The target is a glutaredoxin family protein from Cyanophyceae: MKQIIFYTKPGCHLCEGLAEKLAQVTQVEFQLEMRDITTNPQWFTRYQYEIPVLCLLENGQEKELPRFPPRMAVAKLEEKLAGYLA

The starting antibody Fv, numbered sequentially along each chain, is: VH: QVQLVQSGAEVKKPGASVKVSCKASGYTFTKSSMHWVRQAPGQGLEWMGTIYIYAGITNYAQKFQGRVSMTRDTSTSTVYMELSSLRYEDTAVYYCAREDNDDDDEDAEYPRAYADYWGQGTLVTVSS VL: QSVLTQPASVSGSPGQSITISCTGTSSNIGGNNYVSWYQQHPGKAPKLMIYEVSKRPSGVSSRFSGSKSGNTASLTISGLQAEDEADYYCFSLAKNSKLVFGGGTKLTVL

Here is the predicted structure of the unmutated complex.
Amino acid sequence: MKQIIFYTKPGCHLCEGLAEKLAQVTQVEFQLEMRDITTNPQWFTRYQYEIPVLCLLENGQEKELPRFPPRMAVAKLEEKLAGYLA
Amino acid sequence: QVQLVQSGAEVKKPGASVKVSCKASGYTFTKSSMHWVRQAPGQGLEWMGTIYIYAGITNYAQKFQGRVSMTRDTSTSTVYMELSSLRYEDTAVYYCAREDNDDDDEDAEYPRAYADYWGQGTLVTVSS
Amino acid sequence: QSVLTQPASVSGSPGQSITISCTGTSSNIGGNNYVSWYQQHPGKAPKLMIYEVSKRPSGVSSRFSGSKSGNTASLTISGLQAEDEADYYCFSLAKNSKLVFGGGTKLTVL
């Protein structure tokens, strides 16, 4: 099963919207690990102006996925995610 | 009504350290980050680093890594910048400048990397 | 040496429009929309004039506008007035949440 890391922080409206959409994904199977960047200085320094960020974790390596526009429909997000995880 | 009031001018010798304070008022201190920016006489603005107030997390410009320390005291709404191993070229006006992190406004969808309110500046002179 | 390149000076006459450029790379100006502009009069703290490329804070004259194309951001001041004579700095997000200023542009109103 593919693992996705979701870098977020409390109060991030774009992060909340993406999380809600990811919870509606049924056509692609993956594990989601939520990472609050405010708990880790390295994550914060790297991602504070970029969140929400999704990374595919494979073989101990994180690969950032392309950003999803905030208005993207869940069906389109599912399609893109299937491609990235293939 | 947002105010950033900095500590007074300092005169230091080469090799010393300086600690500049910036007291914030008129907004929710923990819903912000504070930039430190300096300006040498006749020169441009130079970003030194930023502290995220809520968690105390810092990000420093590479040039200052190892010489600068930024801290905050949430009980007094004050940010501190300490610069060590001072050199003559560290003579500058040092500014604190706020980045609002309050997610309540209409544009909360974008993290903001800007400085909307500035302190009055603190002159630090390094001389023998 | 500034990562973002601005002209050292520009000049204009009252009532004219002028544009100040800020050129970076795909790692900063070209890679995101977190670009802001600051006005600084002699002896004063800088003032935010434009953020997120083109947005004006409350209280900033509509004579000030911002734009971006590729790796270059621009500040345009229309209807130039004597009080616009100041130094102007661009400011951009770069990689690893580092922030960078341009070298500054002195605007003279003749």

All structures and binding effects described here are model predictions, and experiments might show something different.

## Mutant 1: VL S97H

The starting design is the first template, the best design so far. Its VL Ser97, in CDR-L3, hydrogen-bonds to the backbone of target Thr45 and rests against Gln48 and Tyr49. With histidine here, the mutant ranks far lower and is dropped. No reliable pose emerges, but an imidazole ring may be too bulky to sit so near the target backbone.

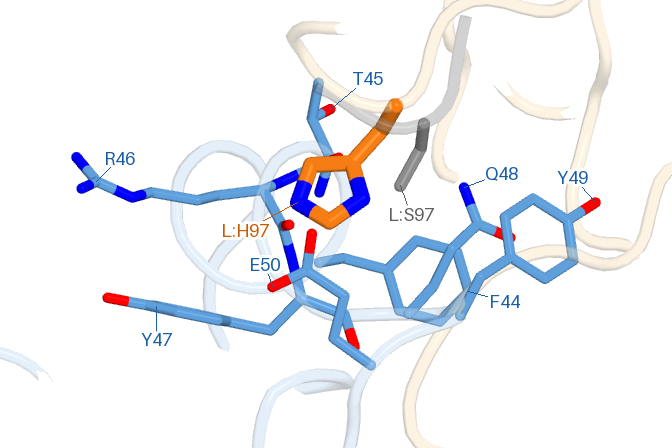
VL S97H overlaid on the template pose near target Thr45, Gln48 and Tyr49, with the old side chain gray, the new one orange and target residues blue. The close-ups each come from a single predicted structure, whose polar contacts are dashed; the discussion ignores those that don't recur across predictions.

## Mutant 2: VH I57L

VH Ile57, in CDR-H2, lies against target Thr38, Pro41 and Phe44. Leucine is predicted to be strongly deleterious, so isoleucine stays. The mutant's pose is uncertain. Since the two residues are isomers, the position of the branch probably matters more than hydrophobicity alone.

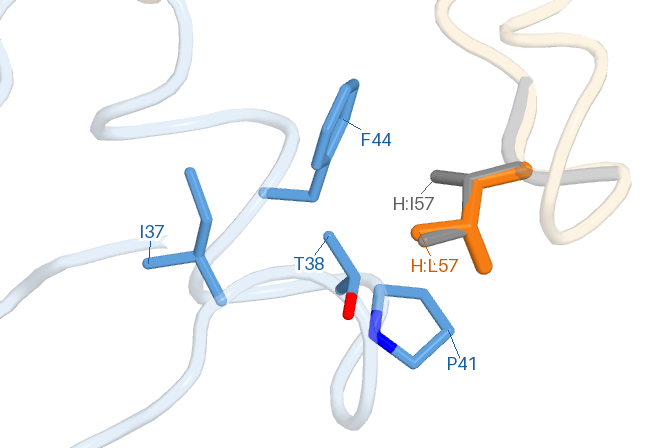
VH I57L overlaid on the template pose, beside target Thr38, Pro41 and Phe44.

## Mutant 3: VL S97T

Threonine adds a methyl group to VL Ser97, the hydrogen-bond partner of target Thr45. The mutant ranks lower and is set aside. It has no dependable pose, though the result suggests that keeping a hydroxyl is not enough if the side chain grows.

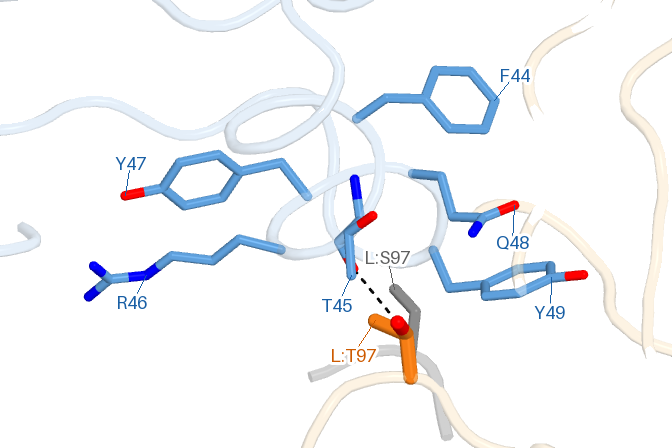
VL S97T with target residues Phe44 through Tyr49.

## Mutant 4: VH N59T + P111F

VH Asn59, in CDR-H2, touches target Thr45, while VH Pro111, in CDR-H3, sits against Tyr49. Together the replacements are predicted to be deleterious, and the template is unchanged. Removing proline could loosen the loop, but the pose is unresolved and neither replacement can be singled out.

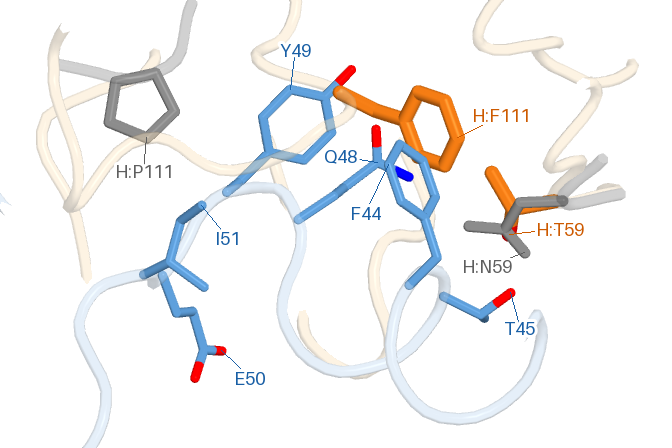
VH N59T + P111F overlaid on the template pose, near target Thr45, Gln48 and Tyr49.

## Mutant 5: VH Y110A + VL L99F

VH Tyr110, in CDR-H3, only grazes target Leu14, and VL Leu99, in CDR-L3, just reaches Tyr49. This mutant ranks higher and becomes the template. VH Ala110 makes no lasting contact, whereas VL Phe99 settles against Tyr49. Better aromatic packing is a plausible explanation, although the two replacements are not separated.

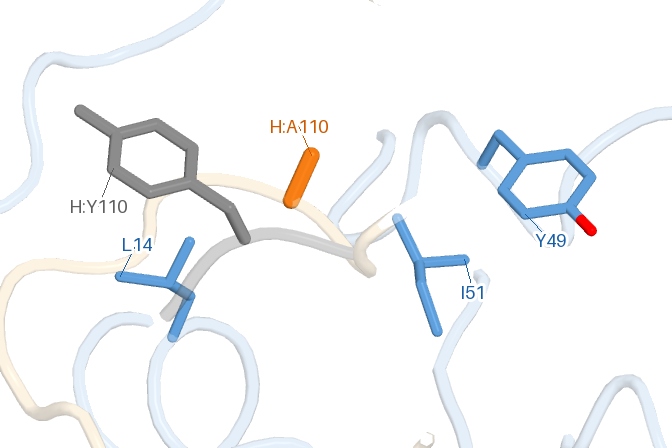
VH Y110A near target Leu14, Tyr49 and Ile51.

## Mutant 6: VH D103E

In the new template, VH Asp103 of CDR-H3 hydrogen-bonds through its backbone to target His13. Glutamate is predicted to be beneficial and is carried forward. It keeps that bond, adds another to the His13 backbone, and packs against Cys12 and His13. The extra methylene probably gives the same charge a more useful reach.

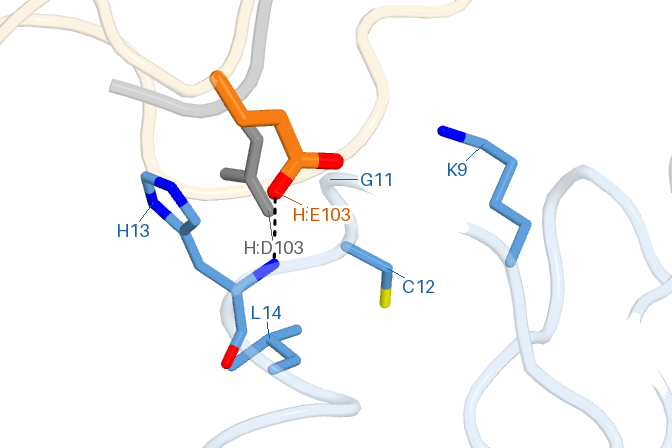
VH D103E beside target Lys9, Cys12 and His13.

## Mutant 7: VL N96D

VL Asn96, in CDR-L3, brushes target Thr45. Aspartate is predicted to be neutral and is not adopted. Its contact is equally faint, so this position probably lies too far out for the added charge to matter.

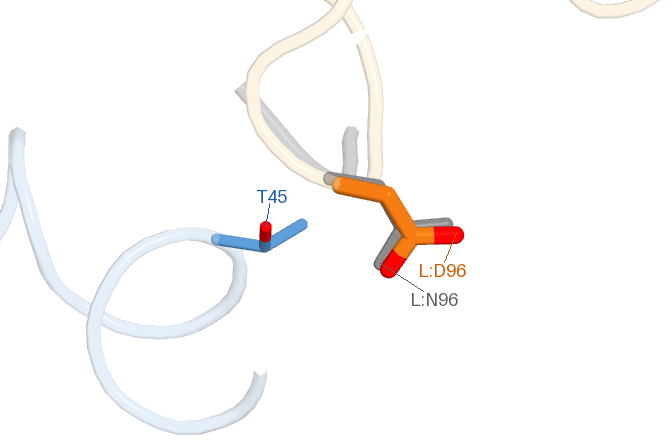
VL N96D next to target Thr45.

## Mutant 8: VH Y52Q

VH Tyr52, in CDR-H2, covers target Thr38 and Phe44. Glutamine ranks far lower, and tyrosine is retained. Gln52 reaches only Phe44, while VH Glu103 gains a salt bridge to target Lys9 but loses its packing on His13 and its bond to that residue's backbone. A flexible amide seems a poor substitute for a broad ring.

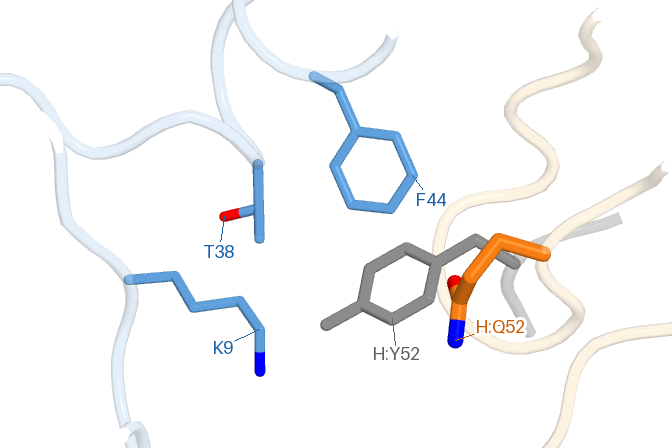
VH Y52Q with target Lys9, Thr38 and Phe44.

## Mutant 9: VH D104S + VL F99Y

VH Asp104, in CDR-H3, hydrogen-bonds to target His13, and VL Phe99 lies against Tyr49. The predicted effect is strongly deleterious, so both replacements are discarded. The pose shifts, neither new residue holds a contact, and VL Ser97 loses target Gln48. The missing carboxylate, a hydroxyl added at a packed site, or both could be responsible.

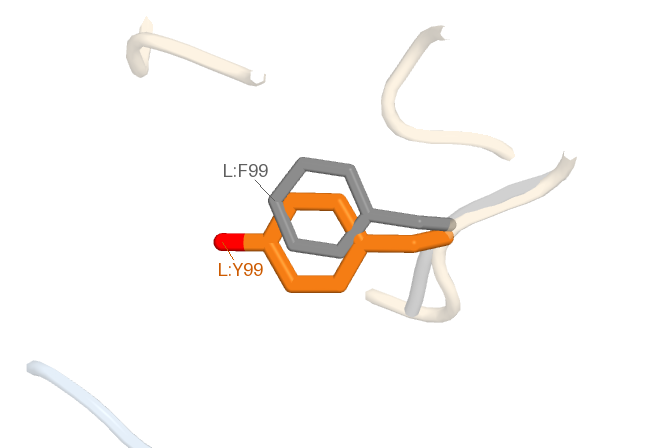
VL F99Y, with the template overlaid on the new pose and no target residue close enough to draw.

## Mutant 10: VH I57V

Valine keeps the beta branch of VH Ile57, which now contacts target Thr38 and Phe44, but is one carbon shorter. It ranks lower and is not kept. Val57 touches only Phe44, and VL Ser97 trades its Gln48 contact for a backbone-to-backbone bond with Thr45. Taken with leucine, this suggests that both the length and the shape of isoleucine count.

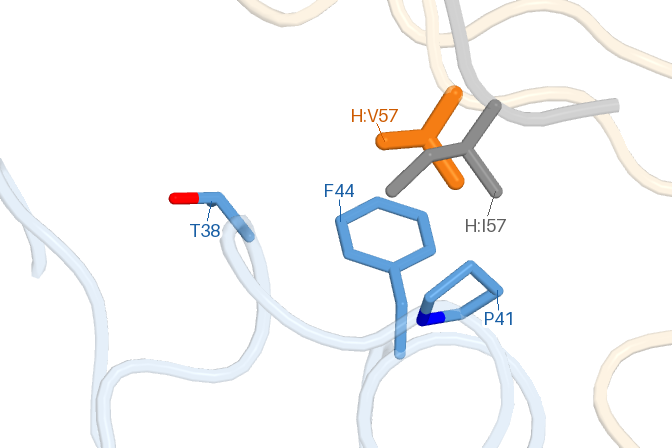
VH I57V facing target Thr38, Pro41 and Phe44.

## Mutant 11: VH P111Q + VL S97N

VH Pro111 here skims target Gln48 and Tyr49. VL Ser97 bonds to the Thr45 backbone and packs against Thr45, Gln48 and Tyr49. The pair ranks far lower, leaving the template in place. Both new residues touch Tyr49. VL Asn97 bonds to the backbones of Thr45 and Arg46 but loses packing on Thr45 and Gln48, and VH Glu103 stops packing on His13. The extra bond apparently cannot make up for the poorer fit.

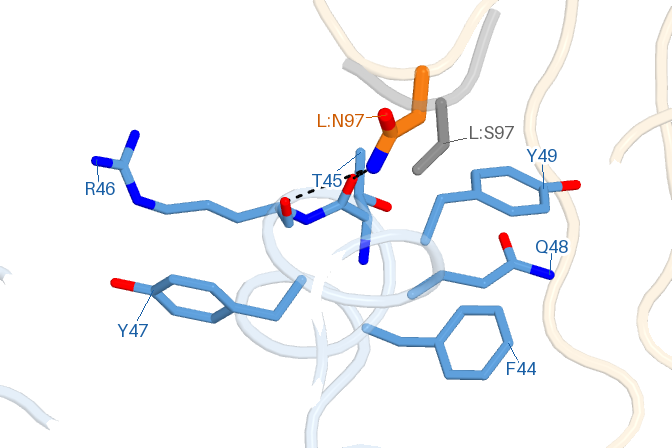
VL S97N in the double mutant, with target residues Phe44 through Tyr49.

## Mutant 12: VL S97N

Asparagine alone now replaces VL Ser97 against target Thr45, Gln48 and Tyr49. It is predicted to be deleterious, and serine stays. Asn97 again makes two bonds to the backbone while packing only on Tyr49, consistent with a site that suits a smaller residue. The milder drop suggests that VH P111Q adds its own penalty in mutant 11.

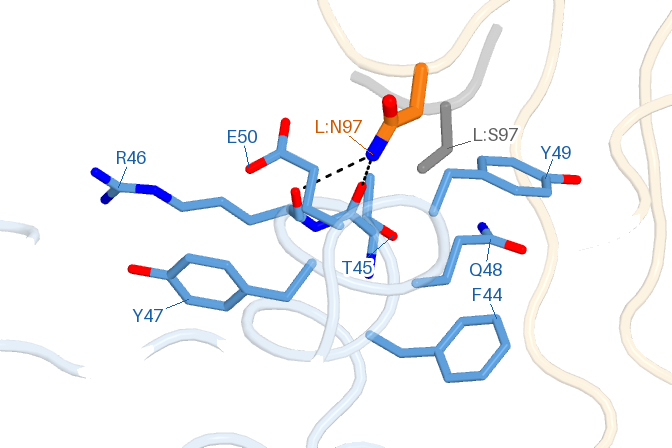
VL S97N alone, with target residues Phe44 through Glu50.

## Mutant 13: VH E99Q + VL Y34R

VH Glu99, in CDR-H3, hydrogen-bonds to and packs against target Tyr49, which VL Tyr34 of CDR-L1 scarcely reaches. The mutant ranks higher and takes over as the template.

VH Gln99 preserves both interactions. VL Arg34 packs on Tyr49, bonds to its backbone and forms a salt bridge with Glu50. The pose shifts, bringing VH Tyr52 against target Lys9, VH Asp107 into a salt bridge with Arg71, and the VH Glu109 backbone into a bond with Arg67. Adding a positive charge and removing a negative one may both suit the region around Glu50, but their contributions cannot be divided.

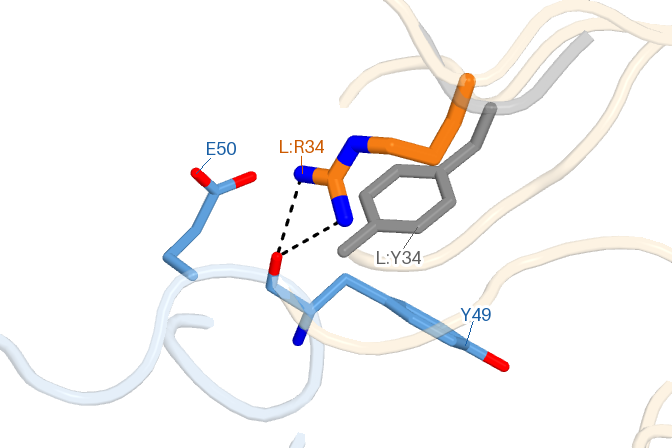
VL Y34R beside target Tyr49 and Glu50.

## Mutant 14: VH A110Y

VH Ala110 now lightly touches target Leu14, Tyr49 and Arg67. Restoring the original tyrosine is predicted to be beneficial, and this becomes the template. The ring packs against Arg67, although VL Arg34 loses its packing on Tyr49. The shifted pose seems to offer tyrosine a partner it lacked before, which shows why a position can be worth revisiting.

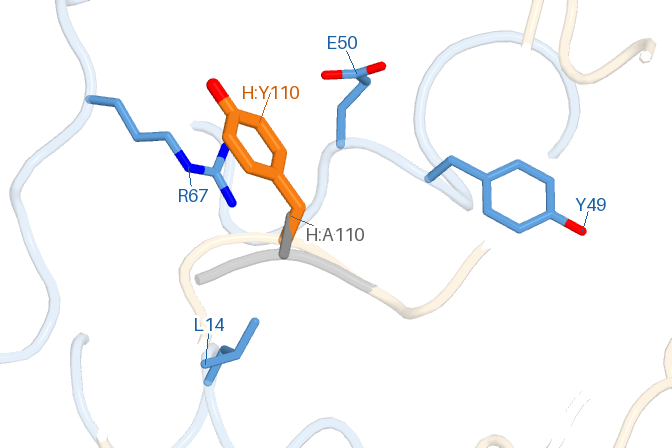
VH A110Y among target Leu14, Tyr49, Glu50 and Arg67.

## Mutant 15: VH Y52F + Y110R

VH Tyr52 rests on target Lys9 and Phe44, and VH Tyr110 on Arg67. This combination ranks lower, so both tyrosines remain. Phe52 keeps the same contacts. Arg110 gains a salt bridge to Glu50 but packs against the like-charged Arg67. Repulsion is a reasonable suspect, though the missing hydroxyl at VH position 52 may also contribute.

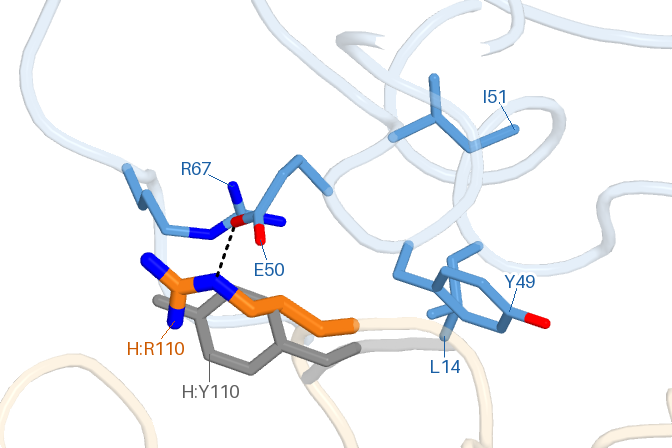
VH Y110R near target Glu50 and Arg67.

## Mutant 16: VH E109A + P111T

VH Glu109 bonds through its backbone to target Arg67 and packs on Pro70, while VH Pro111 contacts Tyr49, Glu50 and Ile51. The mutant ranks far lower and is abandoned.

Ala109 merely grazes Leu14, and Thr111 touches Tyr49 and bonds to the Gln48 backbone. The salt bridges from VH Asp107 to Arg71 and from VL Arg34 to Glu50 disappear. VH Tyr52 moves from Lys9 to Thr38, and VH Glu103 pairs with Lys9. Such scattered changes suggest that one or both original residues hold CDR-H3 in position.

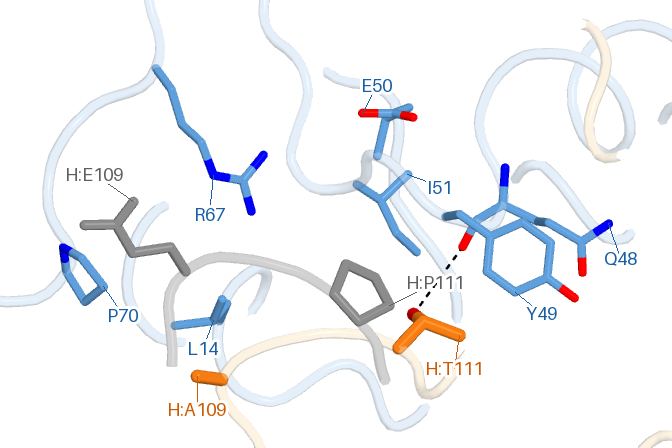
VH E109A + P111T with target Tyr49, Glu50, Ile51, Arg67 and Pro70.

## Mutant 17: VL N96M

VL Asn96 now packs against target Thr45. With methionine the ranking is essentially unchanged, so the template keeps asparagine. Met96 also reaches Arg46, VH Asn59 gains bonds to Thr45 and Gln48, and VL Ser97 adds a backbone bond with Thr45. The contacts do not explain why no predicted gain follows.

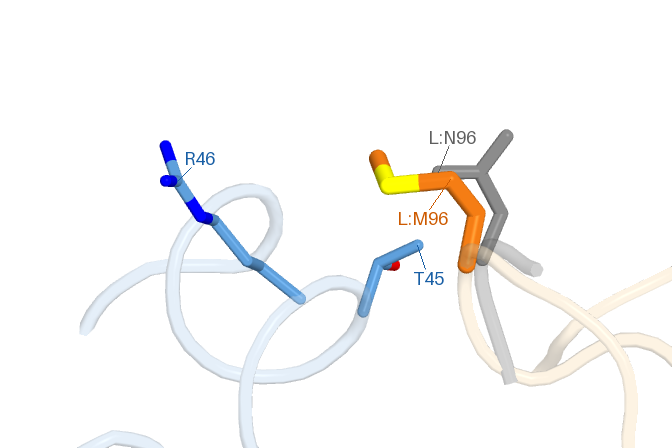
VL N96M beside target Thr45 and Arg46.

## Mutant 18: VH Q99H + VL S97N

VH Gln99 hydrogen-bonds to target Tyr49, VL Ser97 bonds to the Thr45 backbone, and both pack on Tyr49. These replacements are predicted to be strongly deleterious and are not taken up. VL Asn97 keeps serine's contacts, but VH His99 packs without the hydrogen bond. VL Asn96 loses Thr45, while VH Asp102 gains a bond to His13. The lost Tyr49 bond probably adds to the cost that S97N shows on an earlier template.

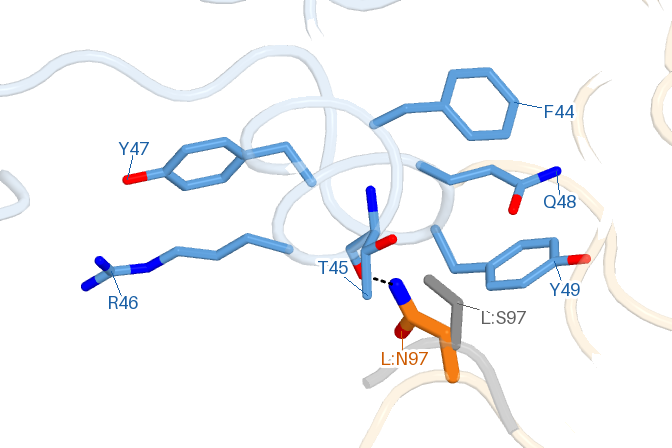
VL S97N in the mutant that also carries VH Q99H, with target residues Phe44 through Tyr49.

## What the predictions favor

The best design is mutant 14, which carries VH E99Q + D103E and VL Y34R + L99F. It ranks far higher than the start, and its modelled interface is confident.

Its sequence is: VH: QVQLVQSGAEVKKPGASVKVSCKASGYTFTKSSMHWVRQAPGQGLEWMGTIYIYAGITNYAQKFQGRVSMTRDTSTSTVYMELSSLRYEDTAVYYCARQDNDEDDEDAEYPRAYADYWGQGTLVTVSS VL: QSVLTQPASVSGSPGQSITISCTGTSSNIGGNNRVSWYQQHPGKAPKLMIYEVSKRPSGVSSRFSGSKSGNTASLTISGLQAEDEADYYCFSLAKNSKFVFGGGTKLTVL

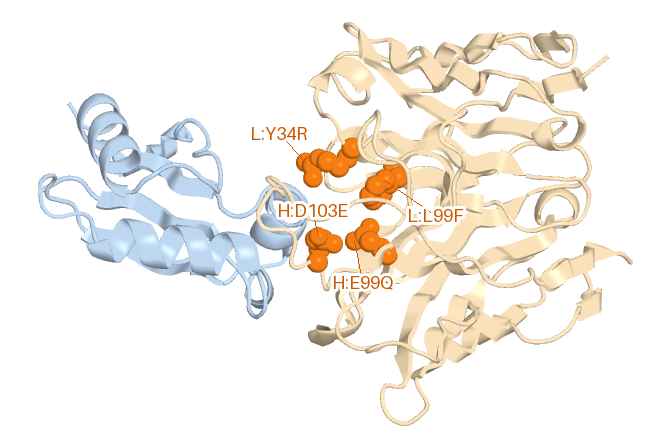
The final complex, with the target pale blue, the binder pale orange and side chains that differ from the start shown as orange spheres.

Target Tyr49 is the center of the interface. The predictions favor surrounding it with nonpolar side chains, namely VH Pro111 and Ala113 and VL Leu93 and Phe99, and giving it a hydrogen-bond partner such as VH Gln99. Beside it, VL position 97 does best as a small serine that bonds to the Thr45 backbone. The Thr38 and Phe44 patch favors an aromatic ring at VH 52 and isoleucine at VH 57.

Charged target residues are met by VL Arg34 at Glu50 and VH Asp107 at Arg71, while Arg67 takes the ring of VH Tyr110 and the backbone of VH Glu109. Glutamate is preferred to aspartate at VH 103, although its His13 contacts are not evident in the final pose. VL 96 tolerates both replacements tried.

The predictions argue against enlarging VL Ser97, reshaping VH Ile57 or removing the ring at VH 52. On evidence from paired replacements only, they also discourage replacing VH Pro111, giving up the hydrogen bond to Tyr49, or placing a positive charge against Arg67.